The target is a DUF1330 domain-containing protein from an unclassified Synechococcus.

Target sequence: MAKGYWNVAGSITNPEGMGAYLTAAQPYLAKCGARFLCRDLQTDVREGTAGHLTVIIEFESLAAAQAAYEAPEYQEMLKLRQPHSDVSLSIIEEGDHAGH

Starting nanobody, numbered sequentially along the chain: QVQLVESGGGLVQAGGSLRLSCAASGFTSSILSMGWYRQAPGKQRELVAAISSDGTAFYADFVKGRFTISRGNAKNTVYLQMNSLSVEDTAVYYCATLVFIRDTIFFKEYWGQGTQVTVSS

Folding the sequences together gives this model.
């Protein structure tokens, strides 16, 4: 089955405020069958406006990645990180979906 | 020297209560959160509760309102009040801290040695 991913790019704007999210999110994602493929806090940005943080999280399928984000438990965790970060999170599926 | 000292574990009857304490010392970097994890034999370690430096608390679903995490008046002390205990709560309970290391933009976890909680029926 094709893997699913959370593709995260942005910045931690207040590191001291991230504690609750970071503590809760890792065990939650492990329960969802997720693993960190990439977690880079000093991203080498060559073009564009991406921030210093890049995270790529792999799930067993696109549906699993979507369900992990949509779950009420994760939606509560969002409130812990959003005041202290400025990130884009997108959910994508493994493979080339752009064409032939 | 970084130290996390847990206390308050022990043997208790089902339906009973315990209060765990953890004191953190020797930290030169900001402690972002303190929390409690537990590990029963043959199981993975799991988060029980965490509290950030601003007082925001998070609880695992299995807690179901039975446990309360709080910070003490003393800096870098955390408590876990555990009520309505059942045999499923039997585990080693670990205190942990999450620290921000500014020089390397890095987050690090420090762990205590653990305290045994045993709930008898």
């Amino acid at each position: 089955m094709a893997k699913g991913y959370w593709n995260v790019a942005g910045s931690i704007t207040n590191p001291e405020g991230m504690g609750a999210y970071l503590t809760a999110a890792q065990p939650y994602l492990a329960k969802c069958g997720a693993r960190f493929l990439c977690r880079d806090l000093q991203t080498d940005v060559r073009e564009g406006t991406a921030g210093h943080l890049t995270v790529i999280i792999e799930f067993e399928s696109l549906a699993a990645a979507q369900a992990a984000y949509e779950a009420p438990e994760y939606q509560e965790m969002l409130k812990l990180r959003q005041p202290h970060s400025d990130v884009s999170l997108s959910i994508i599926e493994e493979g080339d979906h752009a064409g032939h | 020297q970084v130290q996390l000292v847990e206390s308050g574990g022990g043997l208790v009857q089902a339906g009973g209560s315990l209060r765990l304490s953890c004191a953190a010392s020797g930290f030169t970097s900001s402690i972002l959160s303190m929390g409690w994890y537990r590990q029963a034999p043959g199981k993975q370690r799991e988060l029980v509760a965490a509290i950030s430096s601003d007082g925001t608390a998070f609880y695992a679903d299995f807690v179901k309102g039975r446990f309360t995490i709080s910070r003490g008046n003393a800096k870098n002390t955390v408590y876990l009040q555990m009520n309505s205990l059942s045999v499923e709560d039997t585990a080693v309970y670990y205190c942990a801290t999450l620290v921000f290391i500014r020089d390397t933009i890095f987050f690090k976890e420090y762990w205590g040695q653990g305290t045994q909680v045993t709930v008898s029926s």

Every structure and binding effect described here was predicted by computation, not measured.

## Step 1: Ser33, Phe100 and Phe107

Substituting Ser33 to Thr, Phe100 to Tyr and Phe107 to Thr in the nanobody was predicted to weaken binding. In CDR1, Ser33 had rested on target Gly19 and hydrogen-bonded to Thr23. In CDR3, Phe100 had met target Pro15, while Phe107 covered target Ile12, Leu22 and Leu41. The variant could not be placed reliably. Removing a ring from that hydrophobic patch was a plausible cost, but was not tested alone.

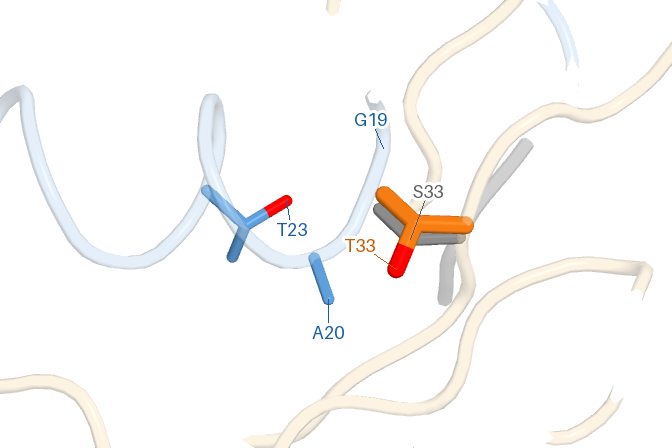
Ser33 to Thr near target Gly19, Ala20 and Thr23, with the old side chain gray, the new one orange and target residues blue. These views use one predicted model apiece and draw its polar contacts as dashes; the text goes by what most predictions agree on, which may be fewer bonds.

## Step 2: Ser30, Leu98 and Phe100

The calculation disfavored Ser30 to Asp, Leu98 to Phe and Phe100 to Leu relative to the start. Ser30 in CDR1 had lacked a steady partner, whereas Leu98 in CDR3 lay against target Leu22. No dependable model emerged, so crowding by the larger Phe98 remained only a possible explanation.

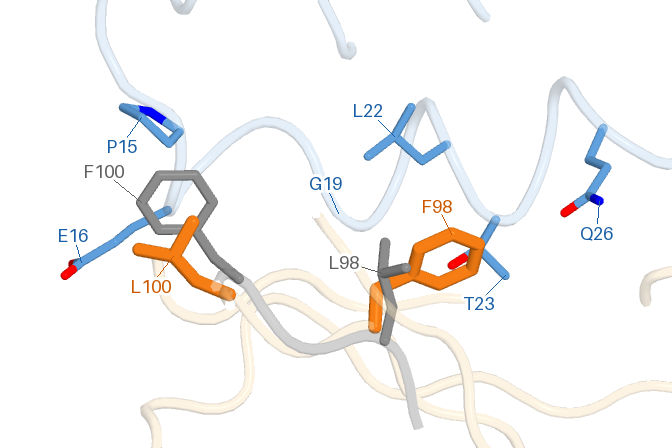
Leu98 to Phe and Phe100 to Leu, with target Pro15, Leu22 and Thr23.

## Step 3: Ser52, Phe100 and Ile105

Ser52 to Trp, Phe100 to Leu and Ile105 to Leu were together expected to hurt. Ser52 in CDR2 had sat against target Ala20, and Ile105 in CDR3 only grazed target Leu41 and Gln42. The new contacts were uncertain, but a bulky indole may not have fitted so close to the target helix.

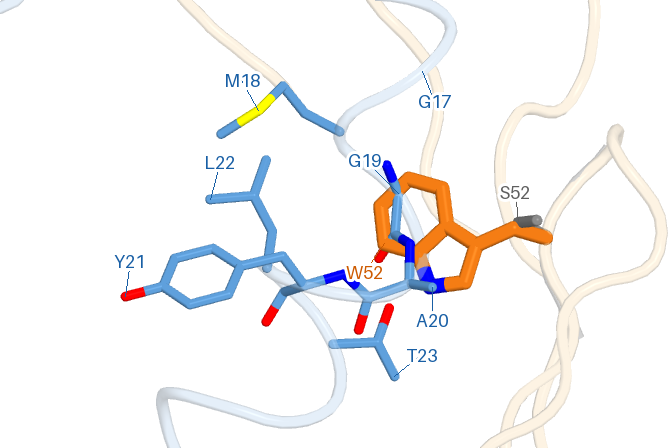
Ser52 to Trp, laid onto the starting pose beside target Gly17 through Thr23.

## Step 4: Phe58

Predicted affinity decreased with Phe58 to Asp alone. This CDR2 ring had packed against target Ala24 and Met77. Although the variant had no trustworthy pose, a short, charged side chain probably made a poor replacement on that nonpolar surface.

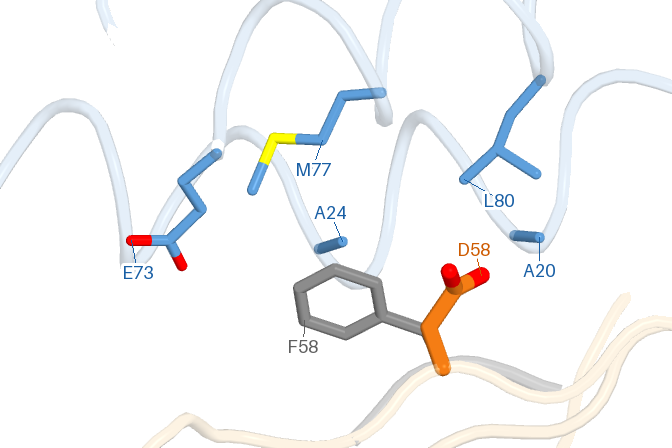
Phe58 to Asp, overlaid on the starting pose near target Ala24, Glu73 and Met77.

## Step 5: Leu32, Ser53 and Leu98

Combining Leu32 to Asp, Ser53 to Asp and Leu98 to Ile was predicted to destabilize the complex. Leu32 in CDR1 had leaned on target Pro15 and Glu16, and Ser53 in CDR2 brushed the same glutamate. The new carboxylates may have repelled it, though no reliable structure supported this. The starting design remained the current lead.

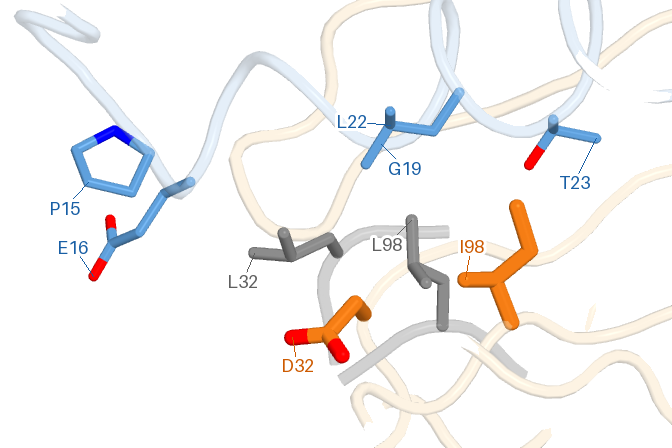
Leu98 to Ile and Leu32 to Asp, with target Pro15, Glu16 and Leu22.

## Step 6: Ser30 and Phe100

Ser30 to Asn with Phe100 to Arg left predicted binding about the same. Asn30 found no steady partner, Arg100 took over the packing against target Pro15, and binder Phe107 lost contact with target Leu41. Position 100 apparently did not require a ring. Neither substitution was kept.

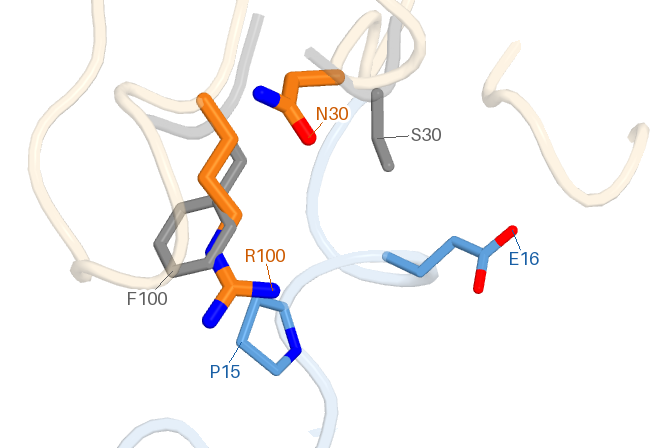
Phe100 to Arg and Ser30 to Asn near target Pro15 and Glu16.

## Step 7: Thr104

Thr104 to Gly in CDR3 was predicted to strengthen binding greatly, and the variant became the current lead. Locally, a faint contact with target Gln42 merely gave way to one with Leu41. The gains appeared in CDR2, where Ser53 and Asp54 formed backbone-to-backbone hydrogen bonds with target Glu16, and Asp54 also packed against it. Glycine allows backbone shapes that threonine resists, so it may have let the nanobody settle differently.

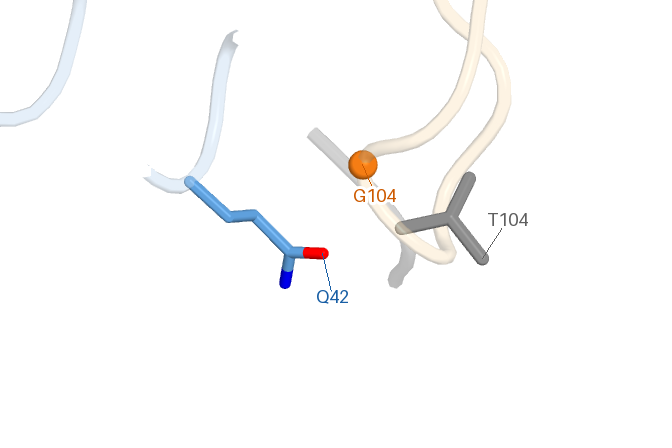
Thr104 to Gly beside target Gln42.

## Step 8: Asp54 and Glu109

Asp54 to Pro with Glu109 to Thr was strongly disfavored by the calculation and was dropped. Asp54 had lain against target Glu16 and Gly17, while Glu109 in CDR3 scarcely reached target Gln26. Proline restricts the backbone and lacks an amide hydrogen, so it may have disrupted the backbone bond to target Glu16. The variant's placement was too uncertain to confirm this.

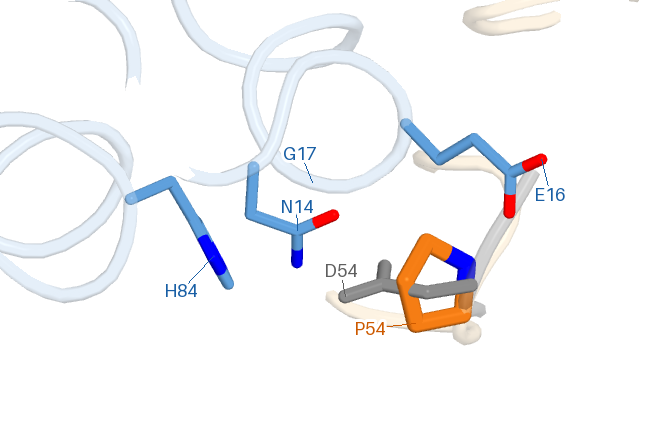
Asp54 to Pro among target Asn14, Glu16, Gly17 and His84.

## Step 9: Asp54 and Ile105

With Asp54 to Gln and Ile105 to Val, predicted affinity increased, and both were carried forward. Gln54 kept the packing against target Glu16 and Gly17 but exchanged the backbone bond for a hydrogen bond to target Asn14. Val105 settled against target Gln42. Binder Ser52 gained packing with target Gly19 while losing hydrogen bonds to the backbone of Gly17, Gly19 and Ala20. A neutral amide may have suited the neighborhood of Glu16 better than an acid, although neither substitution was isolated.

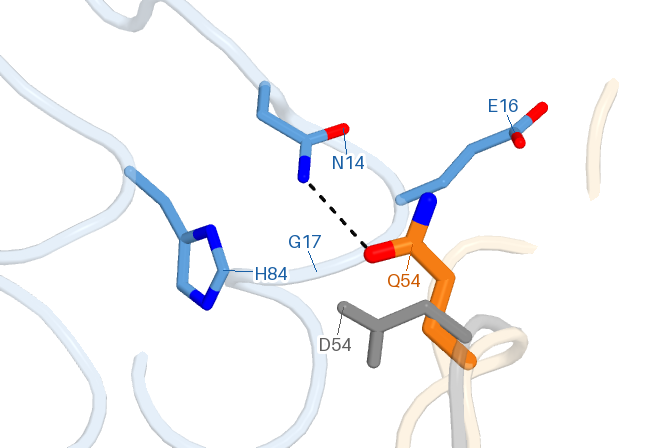
Asp54 to Gln with target Asn14, Glu16, Gly17 and His84.

## Step 10: Gln54

On its own, Gln54 to Arg was predicted to weaken binding sharply, so glutamine stayed. The substitution removed the hydrogen-bonding partner of target Asn14 and left no credible pose. A positive charge near target Glu16 was evidently not enough, perhaps because arginine was too long for the site.

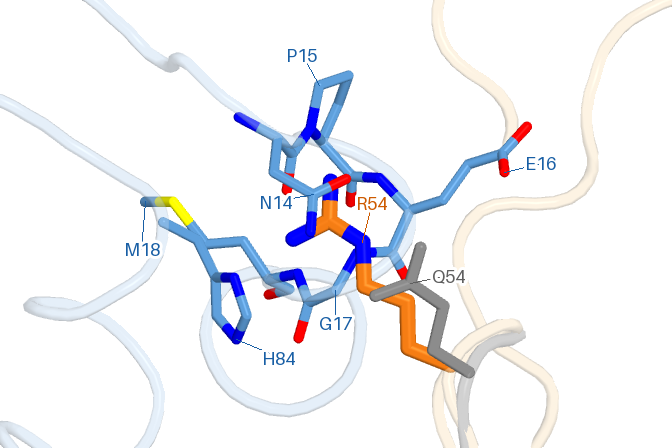
Gln54 to Arg, laid onto the current lead's pose near target Asn14, Glu16 and His84.

## Step 11: Thr56 and Leu98

Thr56 to Pro in CDR2 and Leu98 to Ala were expected to hurt considerably and were not retained. Pro56 packed against target Leu80, which threonine had only skimmed, but Ala98 lost target Leu22 and hardly reached Thr23. Binder Tyr37 and Ala50 gained contacts with target Thr23 and Ala20, respectively, and Gln54 hydrogen-bonded to target Glu16. Meanwhile, binder Leu47, Gln54 and Phe107 parted from target Thr23, Gly17 and Arg39, respectively. Lost hydrophobic packing or a stiffened CDR2 could have outweighed the gains.

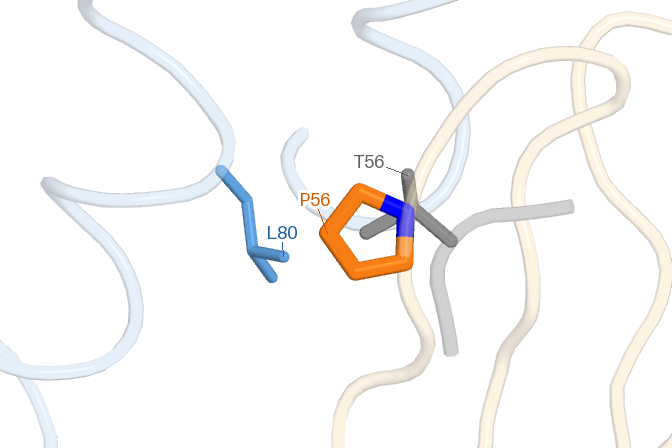
Thr56 to Pro beside target Leu80.

## Step 12: Ser30

Ser30 to Asn alone made no appreciable difference to predicted affinity. Both small polar residues only brushed target Glu16, consistent with a peripheral position, and the current lead kept serine.

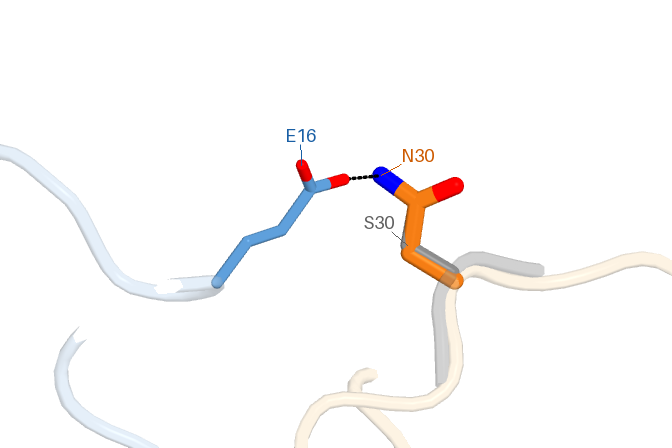
Ser30 to Asn beside target Glu16.

## Step 13: Ser52

A large destabilization of the complex was predicted for Ser52 to Arg, which was discarded. Serine had nestled against target Gly17 and Gly19, where the absence of side chains allows a close approach to the helix backbone. The variant could not be positioned with confidence, but lack of room would explain both this result and the earlier one involving tryptophan.

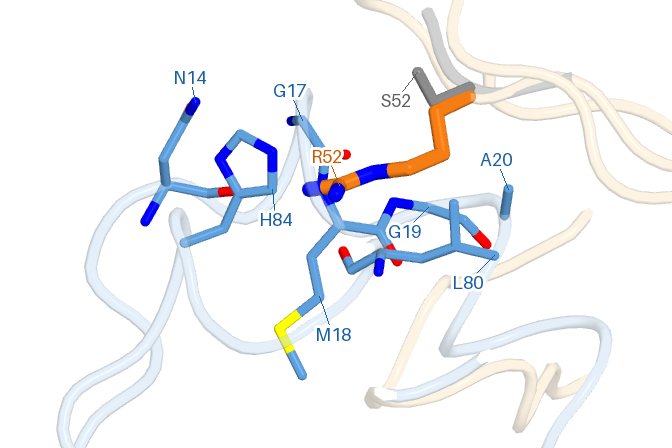
Ser52 to Arg, overlaid on the current lead's pose near target Gly17, Gly19 and Ala20.

## Step 14: Ser30, Val105 and Phe106

The calculation was essentially indifferent to Ser30 to Asn, Val105 to Leu and Phe106 to Tyr. Leu105 met target Gln42 as valine had, while positions 30 and 106 stayed at the fringes of target Glu16 and Leu41, respectively. These conservative substitutions added no contact, and the current lead stood.

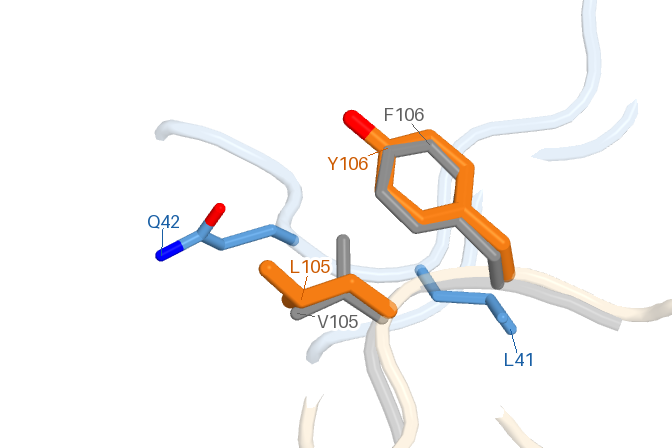
Val105 to Leu and Phe106 to Tyr with target Leu41 and Gln42.

## Step 15: Thr56, Phe100 and Val105

Thr56 to Gly, Phe100 to Leu and Val105 to Leu were expected to help, and all entered the current lead. Their own contacts explained little: Gly56 still grazed target Ala20 and Leu80, Leu100 only lightly touched target Pro15 and Leu41, and Leu105 retained target Gln42. Elsewhere, binder Ser30 gained a hydrogen bond to target Glu16, and binder Ala50 and Phe58 gained packing with target Ala20 and Glu73, respectively. Smaller residues at 56 and 100 may have eased the fit, but no single substitution could be credited.

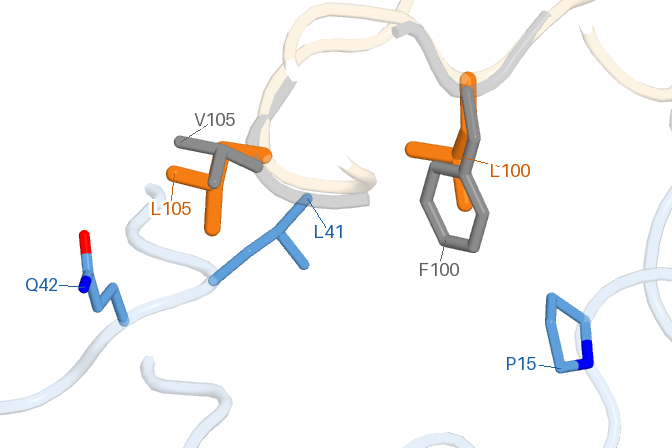
Phe100 to Leu and Val105 to Leu near target Pro15, Leu41 and Gln42.

## Step 16: Ser52 and Leu98

Predicted affinity decreased steeply with Ser52 to Asp and Leu98 to Ile, and neither was adopted. Asp52 shifted its packing from target Gly17 and Gly19 to Gly19 and Ala20, hydrogen-bonding to the Ala20 backbone. Ile98 kept target Leu22 and added Thr23. Binder Ser53 gained a hydrogen bond to target Glu16, but binder Ser30 and Leu32 lost their contacts with that residue, and Ala50 left target Ala20. The cost of burying a carboxylate against the helix, or isoleucine's different branching, may have been responsible.

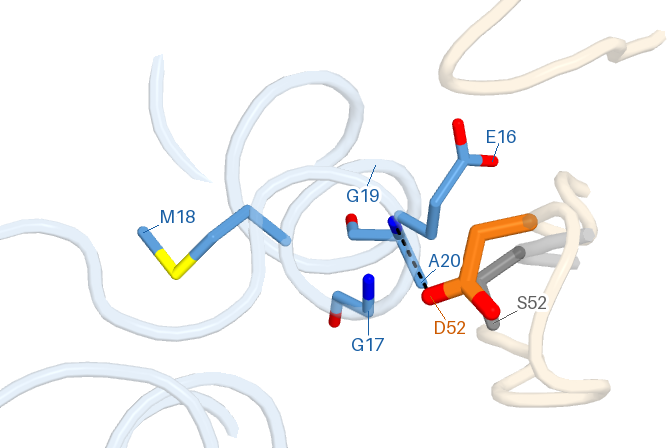
Ser52 to Asp beside target Glu16 through Ala20.

## The resulting design and what the target favored

The best design came from step 15 and was predicted to bind far more strongly than the start, with a confidently modelled interface. It carried Asp54 to Gln, Thr56 to Gly, Phe100 to Leu, Thr104 to Gly and Ile105 to Leu.

Final sequence: QVQLVESGGGLVQAGGSLRLSCAASGFTSSILSMGWYRQAPGKQRELVAAISSQGGAFYADFVKGRFTISRGNAKNTVYLQMNSLSVEDTAVYYCATLVLIRDGLFFKEYWGQGTQVTVSS

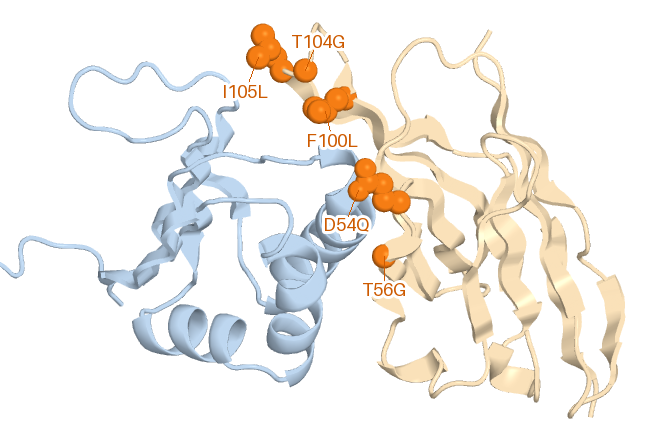
The final complex, with the target pale blue, the binder pale orange and side chains that differ from the start as orange spheres.

The predictions favored a binder that covered the target's Pro15 to Pro27 stretch with hydrophobic side chains. Binder Leu32 lay on Pro15 and Glu16, framework Leu47 and Ala50 around Thr23, Leu98 and Phe107 on Leu22, and Phe58 across Ala24, Glu73, Met77 and Leu80. Neutral polar residues supplied hydrogen bonds: binder Ser33 to target Gly19 and Thr23, Ser30 and Ser53 to Glu16, and Gln54 to Asn14.

The calculation also favored a small, uncharged serine at binder position 52 and glycine at 104, the only substitution with an isolated gain. Positions 30, 100, 105 and 106 tolerated some variation. The clearest things to avoid were arginine at 52 or 54 and aspartate at 58. Every variant that replaced Leu98 or added an acid near target Glu16 was also disfavored, though always alongside other substitutions.